# Reading the interface between a minibinder and a sigma factor

A tyrosine stands out from one helix of the target site, with arginines, aspartates and leucines arrayed around it. The target is a sigma-70 family RNA polymerase sigma factor from Actinomadura, possibly a single domain, and the binder is an 86-residue helical minibinder.

Target sequence: MSMHRADGTPDLKSWIEENHSALLRLAFFFSKDPRLAEEITQEACLKIMRAWPKKRQRDLIITSRGYVFTIVRNVFLSQMKSYSRISQSETQLGPEHDTAFTNSDTALRKLLVDLAEDERAMLILRYYFRMTTLEAGRQLGLSRDASYRLHDRALATLRAQFEDQED

Starting binder: MSEDERRALEKIDEIVRLQKEVFKKLRKRAEESGDEEDEEEADAFYEEYAKKFQFDYLLNRGSSEFDFEEMDKAIKKLKEILKKLN

Predicted complex (target, then binder):
Amino acid sequence: MSMHRADGTPDLKSWIEENHSALLRLAFFFSKDPRLAEEITQEACLKIMRAWPKKRQRDLIITSRGYVFTIVRNVFLSQMKSYSRISQSETQLGPEHDTAFTNSDTALRKLLVDLAEDERAMLILRYYFRMTTLEAGRQLGLSRDASYRLHDRALATLRAQFEDQED
Amino acid sequence: MSEDERRALEKIDEIVRLQKEVFKKLRKRAEESGDEEDEEEADAFYEEYAKKFQFDYLLNRGSSEFDFEEMDKAIKKLKEILKKLN
């Protein structure tokens, strides 16, 4: 049973329990390494916990998928600055980590993993969050034309990778 | 890459080329008219073709479930739209 504040909003523990797998799926789309996805999720949860006492930030976390997306993306970017030369070790996580991901999530991650960060962010917002290209672009702080250019570039990169697959 | 994948890529490349020409003309018309409906038409056209004829096919690579008849119909329709816009 979820615990709620007197005004009917979820409390922190309830919010995290209800949203942890969504955070992990989002971190999974950014990371090349499932262990890194777990680390990003943990750090995102810590940032959410630190923000929760502040009503304005709590309200954004509860109501805005874009705000939560930005928290996770910023954690990923920060971790990549710290990790940039370390991530090559392949440690296979156990089956229990796979239960957080659908086959569709895994296919999307494989498609996105070799894209540039901004291309990946655009396609996550467009196709996982089901935003239009202009909505996704606004979330990323882009003009209309920049949104279309980034989306075109992301798709062109995918097509080039499709063509370059080993025969 | 399988023969079907190569064939699909060739058709997707054709669709992308035609889509870009159509989108450019629709954007120019919207700029010249200043009409919000023309701008919305251009945006809707972009979203439909980017998802349906690019992303969905790329996501399903290796599945060998390509609808070449649908791709050919899209190419024909795009060519018809270009003729009307010229």
């Amino acid at each position: 049973m979820s615990m709620h504040r007197a005004d009917g909003t979820p409390d922190l523990k309830s919010w995290i329990e209800e949203n942890h797998s969504a955070l992990l799926r989002l971190a999974f789309f950014f990371s090349k390494d499932p262990r890194l996805a777990e680390e990003i999720t943990q750090e995102a949860c810590l940032k959410i916990m630190r923000a929760w006492p502040k009503k304005r930030q709590r309200d954004l976390i509860i109501t805005s998928r874009g705000y939560v997306f930005t928290i996770v993306r910023n954690v990923f970017l920060s971790q990549m600055k710290s990790y940039s030369r370390i991530s090559q070790s392949e440690t296979q996580l156990g089956p229990e980590h796979d239960t957080a991901f659908t086959n569709s999530d895994t296919a999307l991650r494989k498609l996105l993993v070799d894209l540039a960060e901004d291309e990946r962010a655009m396609l996550i917002l467009r196709y996982y969050f089901r935003m239009t290209t202009l909505e996704a672009g606004r979330q990323l702080g882009l003009s209309r034309d920049a949104s279309y250019r980034l989306h075109d570039r992301a798709l062109a990169t995918l097509r080039a990778q499709f063509e370059d697959q080993e025969d | 890459m399988s023969e079907d994948e190569r064939r699909a890529l060739e058709k997707i490349d054709e669709i992308v080329r035609l889509q870009k020409e159509v989108f450019k003309k629709l954007r120019k018309r919207a700029e010249e008219s200043g009409d919000e409906e023309d701008e919305e038409e251009a945006d809707a056209f972009y979203e439909e073709y980017a998802k349906k004829f690019q992303f969905d096919y790329l996501l399903n690579r290796g599945s060998s479930e390509f609808d070449f008849e649908e791709m050919d119909k899209a190419i024909k329709k795009l060519k018809e739209i270009l003729k009307k816009l010229n």

The structures and all effects on binding are computed judgments from a predictive model, not measurements.

Each mutant is made from the running best, initially the starting design, and compared with it. Residues numbered above 100 belong to the target, and all others named here belong to the binder.

## 1. F23L

Phe23, on binder helix 1, rests against the target's Tyr148. What happens with leucine in its place?

Prediction: The mutant is predicted to bind far worse, and no reliable binding arrangement emerges. Leucine is also hydrophobic, but probably cannot reproduce the broad contact between aromatic rings.

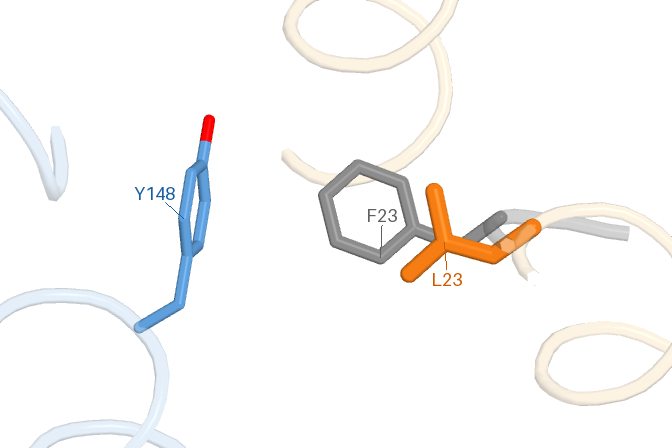
F23L beside target Tyr148, with the old side chain gray, the new one orange and the target blue. The close-ups each come from a single predicted structure, whose polar contacts are dashed; the text counts only contacts that most of the models share.

## 2. Y46V

Tyr46, on helix 2, lies against Thr133, Tyr148 and His151 and hydrogen-bonds to His151 and Asp152. How does valine compare?

Prediction: The modelled interaction gets much weaker, leaving the binder's placement uncertain. Valine has neither ring nor hydroxyl, so packing and hydrogen bonds are presumably lost together.

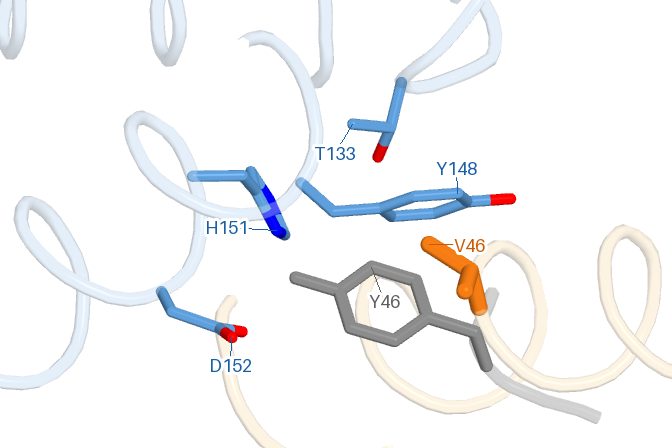
Y46V laid onto the earlier pose, with target Thr133, Tyr148, His151 and Asp152.

## 3. Q54W

Gln54, on helix 3, touches Leu155. What does tryptophan do here?

Prediction: Predicted binding is far worse, with no trustworthy complex to inspect. The large, rigid indole may not fit the space that glutamine occupies.

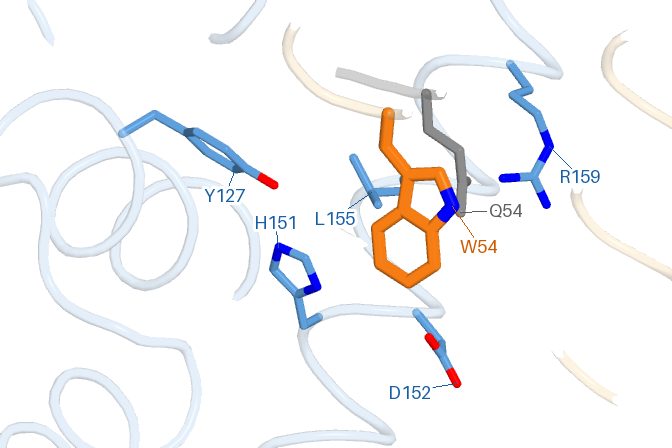
Q54W laid onto the earlier pose, with target Tyr127, His151, Asp152, Leu155 and Arg159.

## 4. E48R

Glu48, on helix 2, has no consistent target partner. What follows from reversing its charge?

Prediction: The modelled interaction is essentially unchanged, and the substitution is not kept. Arginine finds no partner either, which probably explains the indifference.

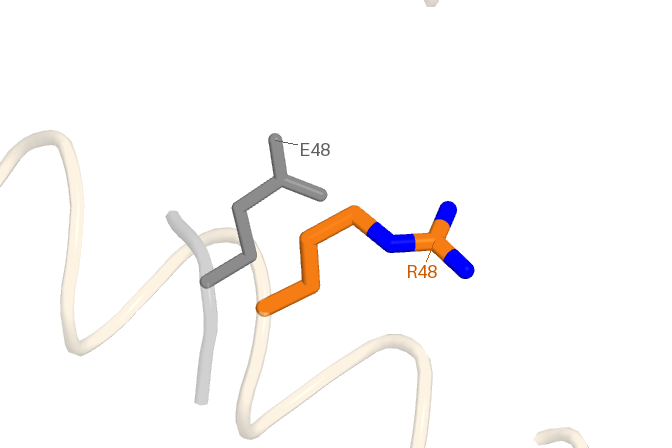
E48R, with no target residue near enough to draw.

## 5. Q54N

Asparagine is an amide one carbon shorter than Gln54, which leans on Leu155. How does it fare?

Prediction: This mutant is predicted to bind worse. Asn54 still touches Leu155, so the contacts do not explain the decline.

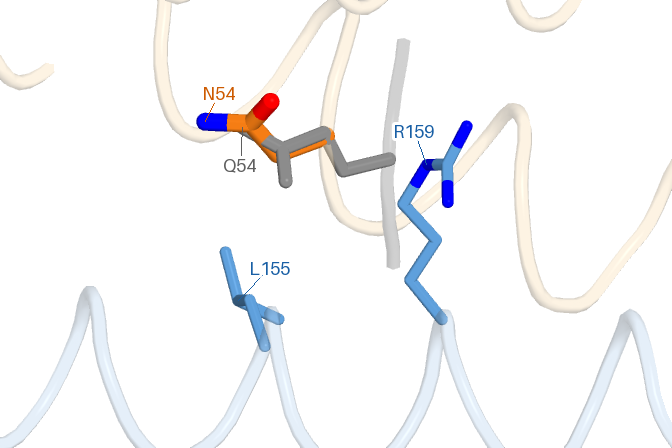
Q54N with target Leu155 and Arg159.

## 6. D13W

Asp13, on helix 1, forms a salt bridge with Arg159 but also sits near the negative Glu163. What is the effect of tryptophan?

Prediction: The modelled interaction gets weaker. Trp13 lies against Arg159 and Phe162, while Phe55 loses contact with Leu155 and Leu58 with Arg159. The new packing apparently cannot repay these losses and the missing salt bridge.

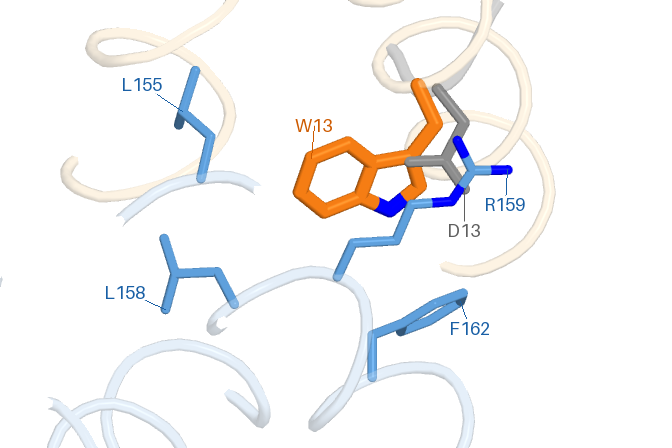
D13W, the old binder laid onto the new pose, with target Leu155, Leu158, Arg159 and Phe162.

## 7. A50D

Ala50, in the loop between helices 2 and 3, only grazes Tyr127, His151 and Leu155. What does aspartate change?

Prediction: Binding is expected to be worse, although Asp50 forms a salt bridge with Arg126 and hydrogen-bonds to Tyr127 and His151. Phe55 loses its contact with Leu155. Stripping water from a carboxylate in this confined spot may cost more than the new bonds return.

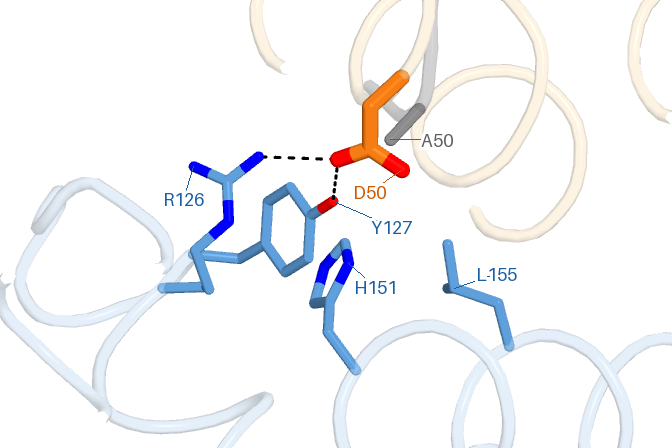
A50D with target Arg126, Tyr127, His151 and Leu155.

## 8. E39N

Glu39, on helix 2, makes a salt bridge with Arg144. How does the shorter, neutral asparagine perform?

Prediction: It is predicted to bind far worse, and the binder has no dependable position on the target. Losing negative charge near Arg144 is a likely cause.

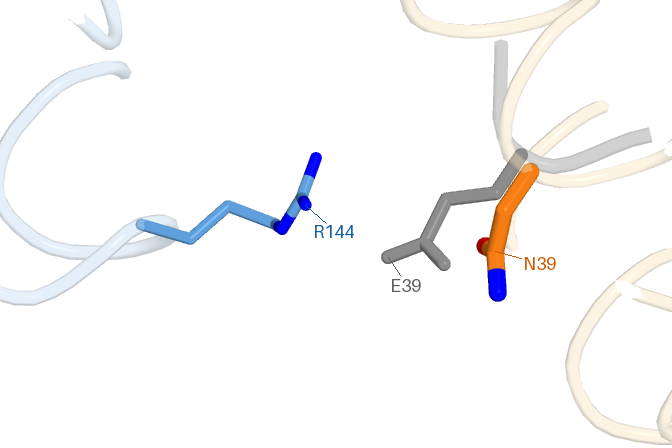
E39N laid onto the earlier pose, with target Arg144.

## 9. F23K

What if Phe23, whose ring meets Tyr148, becomes lysine?

Prediction: The modelled interaction weakens sharply, and no convincing complex forms. Together with the leucine result, this suggests that Tyr148 favors an aromatic partner over an aliphatic or positively charged one.

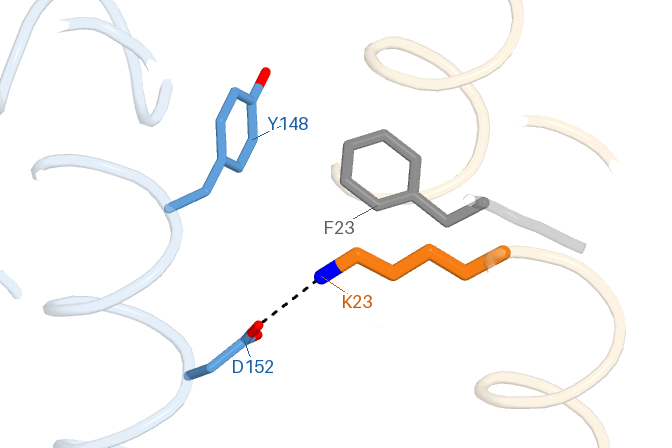
F23K with target Tyr148 and Asp152.

## 10. K51N

Lys51, in the loop before helix 3, just brushes Arg126. What comes of substituting asparagine?

Prediction: The mutant is predicted to bind worse. Yet Asn51 touches and hydrogen-bonds to Tyr127, Leu9 reaches Arg159, and Phe55 reaches Leu158. These gains leave the result unexplained.

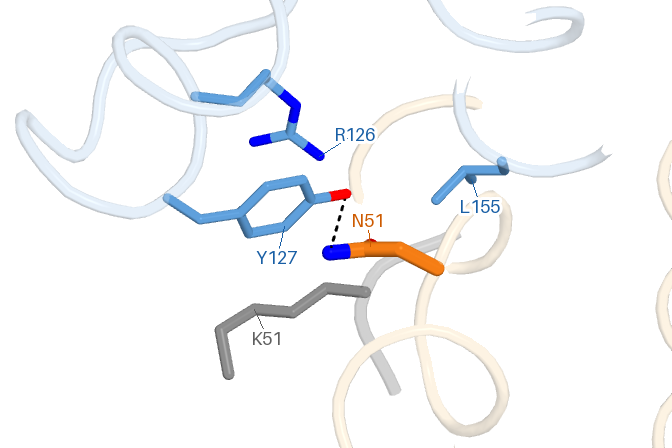
K51N with target Arg126, Tyr127 and Leu155.

## 11. D43N

Asp43, on helix 2, touches Leu134, forms a salt bridge with Arg144 and hydrogen-bonds to Tyr148. How does its amide counterpart compare?

Prediction: Computed binding is much weaker, and the binder cannot be placed reliably. Asparagine is nearly the same size, which points to the carboxylate's charge and hydrogen-bond acceptors as the important features.

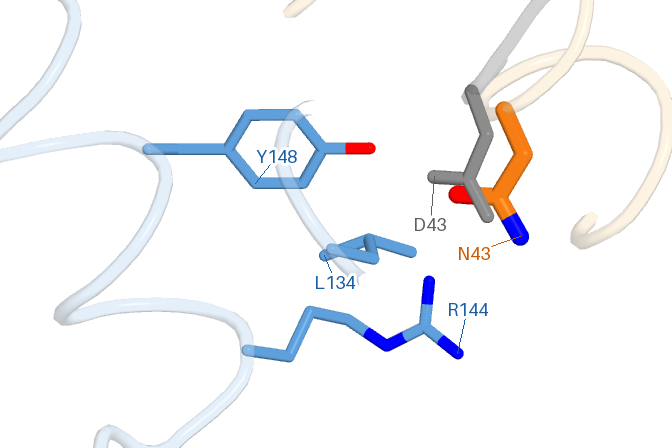
D43N laid onto the earlier pose, with target Leu134, Arg144 and Tyr148.

## 12. K51G

Lys51 makes only glancing contact with Arg126. What happens when glycine removes the side chain?

Prediction: The mutant is predicted to bind better and becomes the running best. Gly51 skims Tyr127 and Leu155. Leu9 now reaches Arg159 and Leu58 reaches Leu111, while Asp13 is no longer close to Glu163, and Gln54 and Phe55 leave Leu155.

Glycine's backbone freedom may let the helices settle differently. Removing a positive charge near Arg126 seems insufficient alone, since asparagine does that too.

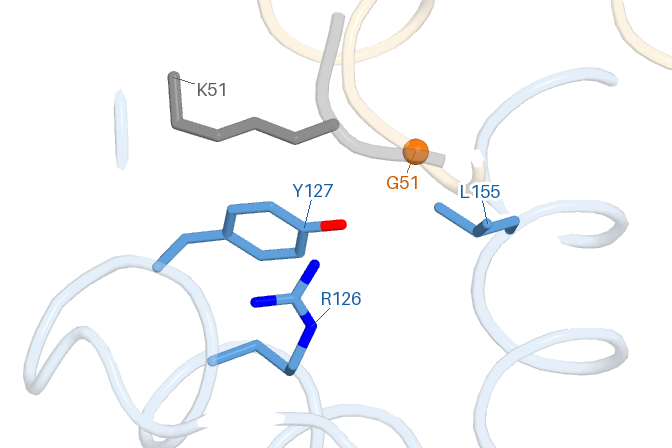
K51G with target Arg126, Tyr127 and Leu155.

## 13. A50V

With Gly51 in place, Ala50 lightly touches Arg126, Tyr127, His151 and Leu155. How does valine fare?

Prediction: The modelled interaction gets weaker. Val50 grazes the same residues plus Asp152, so the contacts reveal little. Given the aspartate result, this loop position may favor a very small side chain.

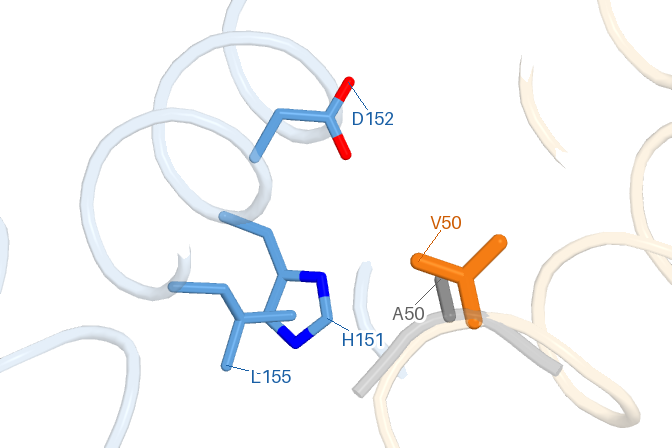
A50V with target His151, Asp152 and Leu155.

## 14. D13A

In the running best, Asp13 still pairs with Arg159. What does trimming it to alanine do?

Prediction: Predicted binding is worse. Ala13 has no lasting target contact, and Arg159 trades Leu9 for contacts with Val16 and Gln54, including a hydrogen bond to the latter. These apparently do not replace the salt bridge.

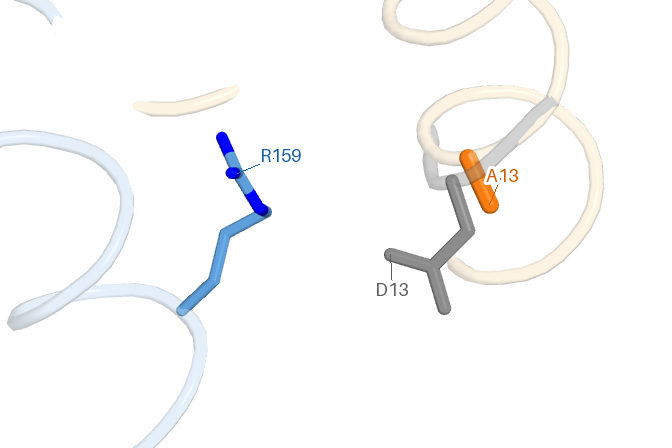
D13A with target Arg159.

## 15. E39D

Glu39 both lies against Arg144 and pairs with its charge. What happens if the acid is one carbon shorter?

Prediction: Modelled binding stays about level, and Glu39 is retained. Asp39 hardly reaches Arg144. Set beside E39N, this suggests that nearby negative charge matters more than a close salt bridge.

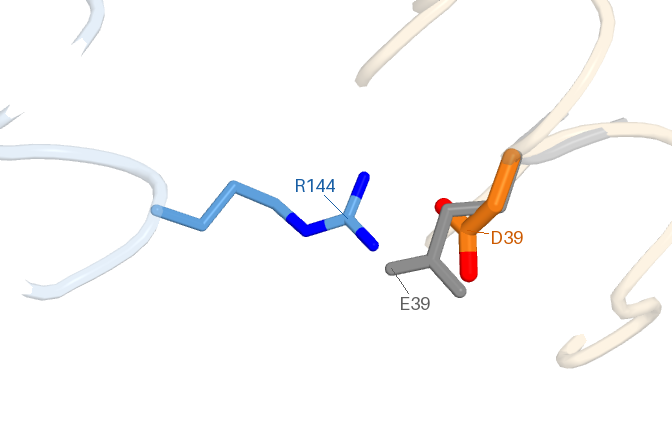
E39D with target Arg144.

## 16. E47D

Glu47, on helix 2, forms a salt bridge with Arg126, touches Thr132 and Thr133, and hydrogen-bonds to the backbone and side chain of Thr133. What does the same shortening do here?

Prediction: The modelled interaction gets stronger, so E47D joins K51G in the running best. Asp47 keeps the salt bridge and hydrogen bonds, and adds packing and a backbone hydrogen bond with Arg126. It gives up packing against Thr133, as Glu39 does against Arg144. The shorter acid plausibly draws the binder's backbone toward Arg126.

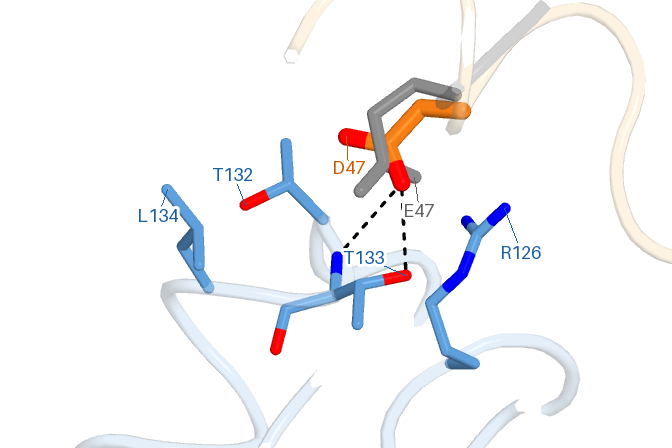
E47D with target Arg126, Thr132, Thr133 and Leu134.

## 17. D13Y

Asp13 remains salt-bridged to Arg159. How does tyrosine, with its ring and hydroxyl, compare?

Prediction: This mutant is predicted to bind worse. Tyr13 touches and hydrogen-bonds to Glu163, Leu9 shifts from Arg159 to Glu163, and Phe162 gains Glu5 but loses Tyr57. Ala50's backbone hydrogen bond to Tyr127 also disappears. As with tryptophan and alanine, the missing salt bridge is the likely cause.

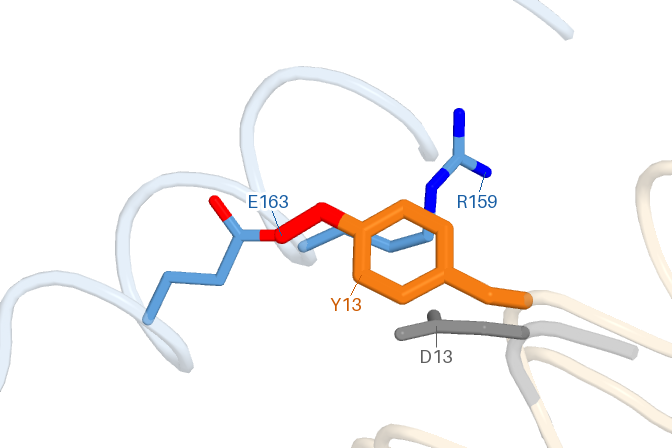
D13Y with target Arg159 and Glu163.

## What the target wants from a binder

The best design overall carries K51G/E47D and is predicted to bind far better than the start, with a confidently modelled interface.

Final binder: MSEDERRALEKIDEIVRLQKEVFKKLRKRAEESGDEEDEEEADAFYDEYAGKFQFDYLLNRGSSEFDFEEMDKAIKKLKEILKKLN

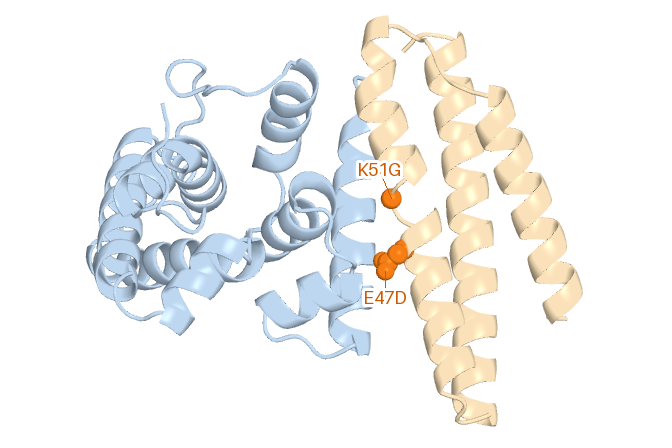
The final complex, with the target pale blue, the binder pale orange and the K51G/E47D substitutions as orange spheres.

The predictions favor aromatic side chains around the target's Tyr148: phenylalanine at binder position 23 and tyrosine at 46, which also hydrogen-bonds to His151 and Asp152. They favor acids facing the target's arginines: Asp13 for Arg159, Asp43 and either acid at 39 for Arg144, and aspartate over glutamate at 47 for Arg126 and Thr133.

In the loop, the small Ala50 and Gly51 are preferred. On helix 3, glutamine is favored at 54, while Phe55, Tyr57 and Leu58 together cover Leu111, Tyr127, Leu158 and Phe162, though no substitution tests those three binder residues. Position 48 tolerates charge reversal.

The predictions argue against neutralizing the interface acids, removing the rings at 23 and 46, enlarging Ala50 or placing tryptophan at 54. New contacts alone are a poor guide, since several mutants gain hydrogen bonds and are still predicted to bind worse.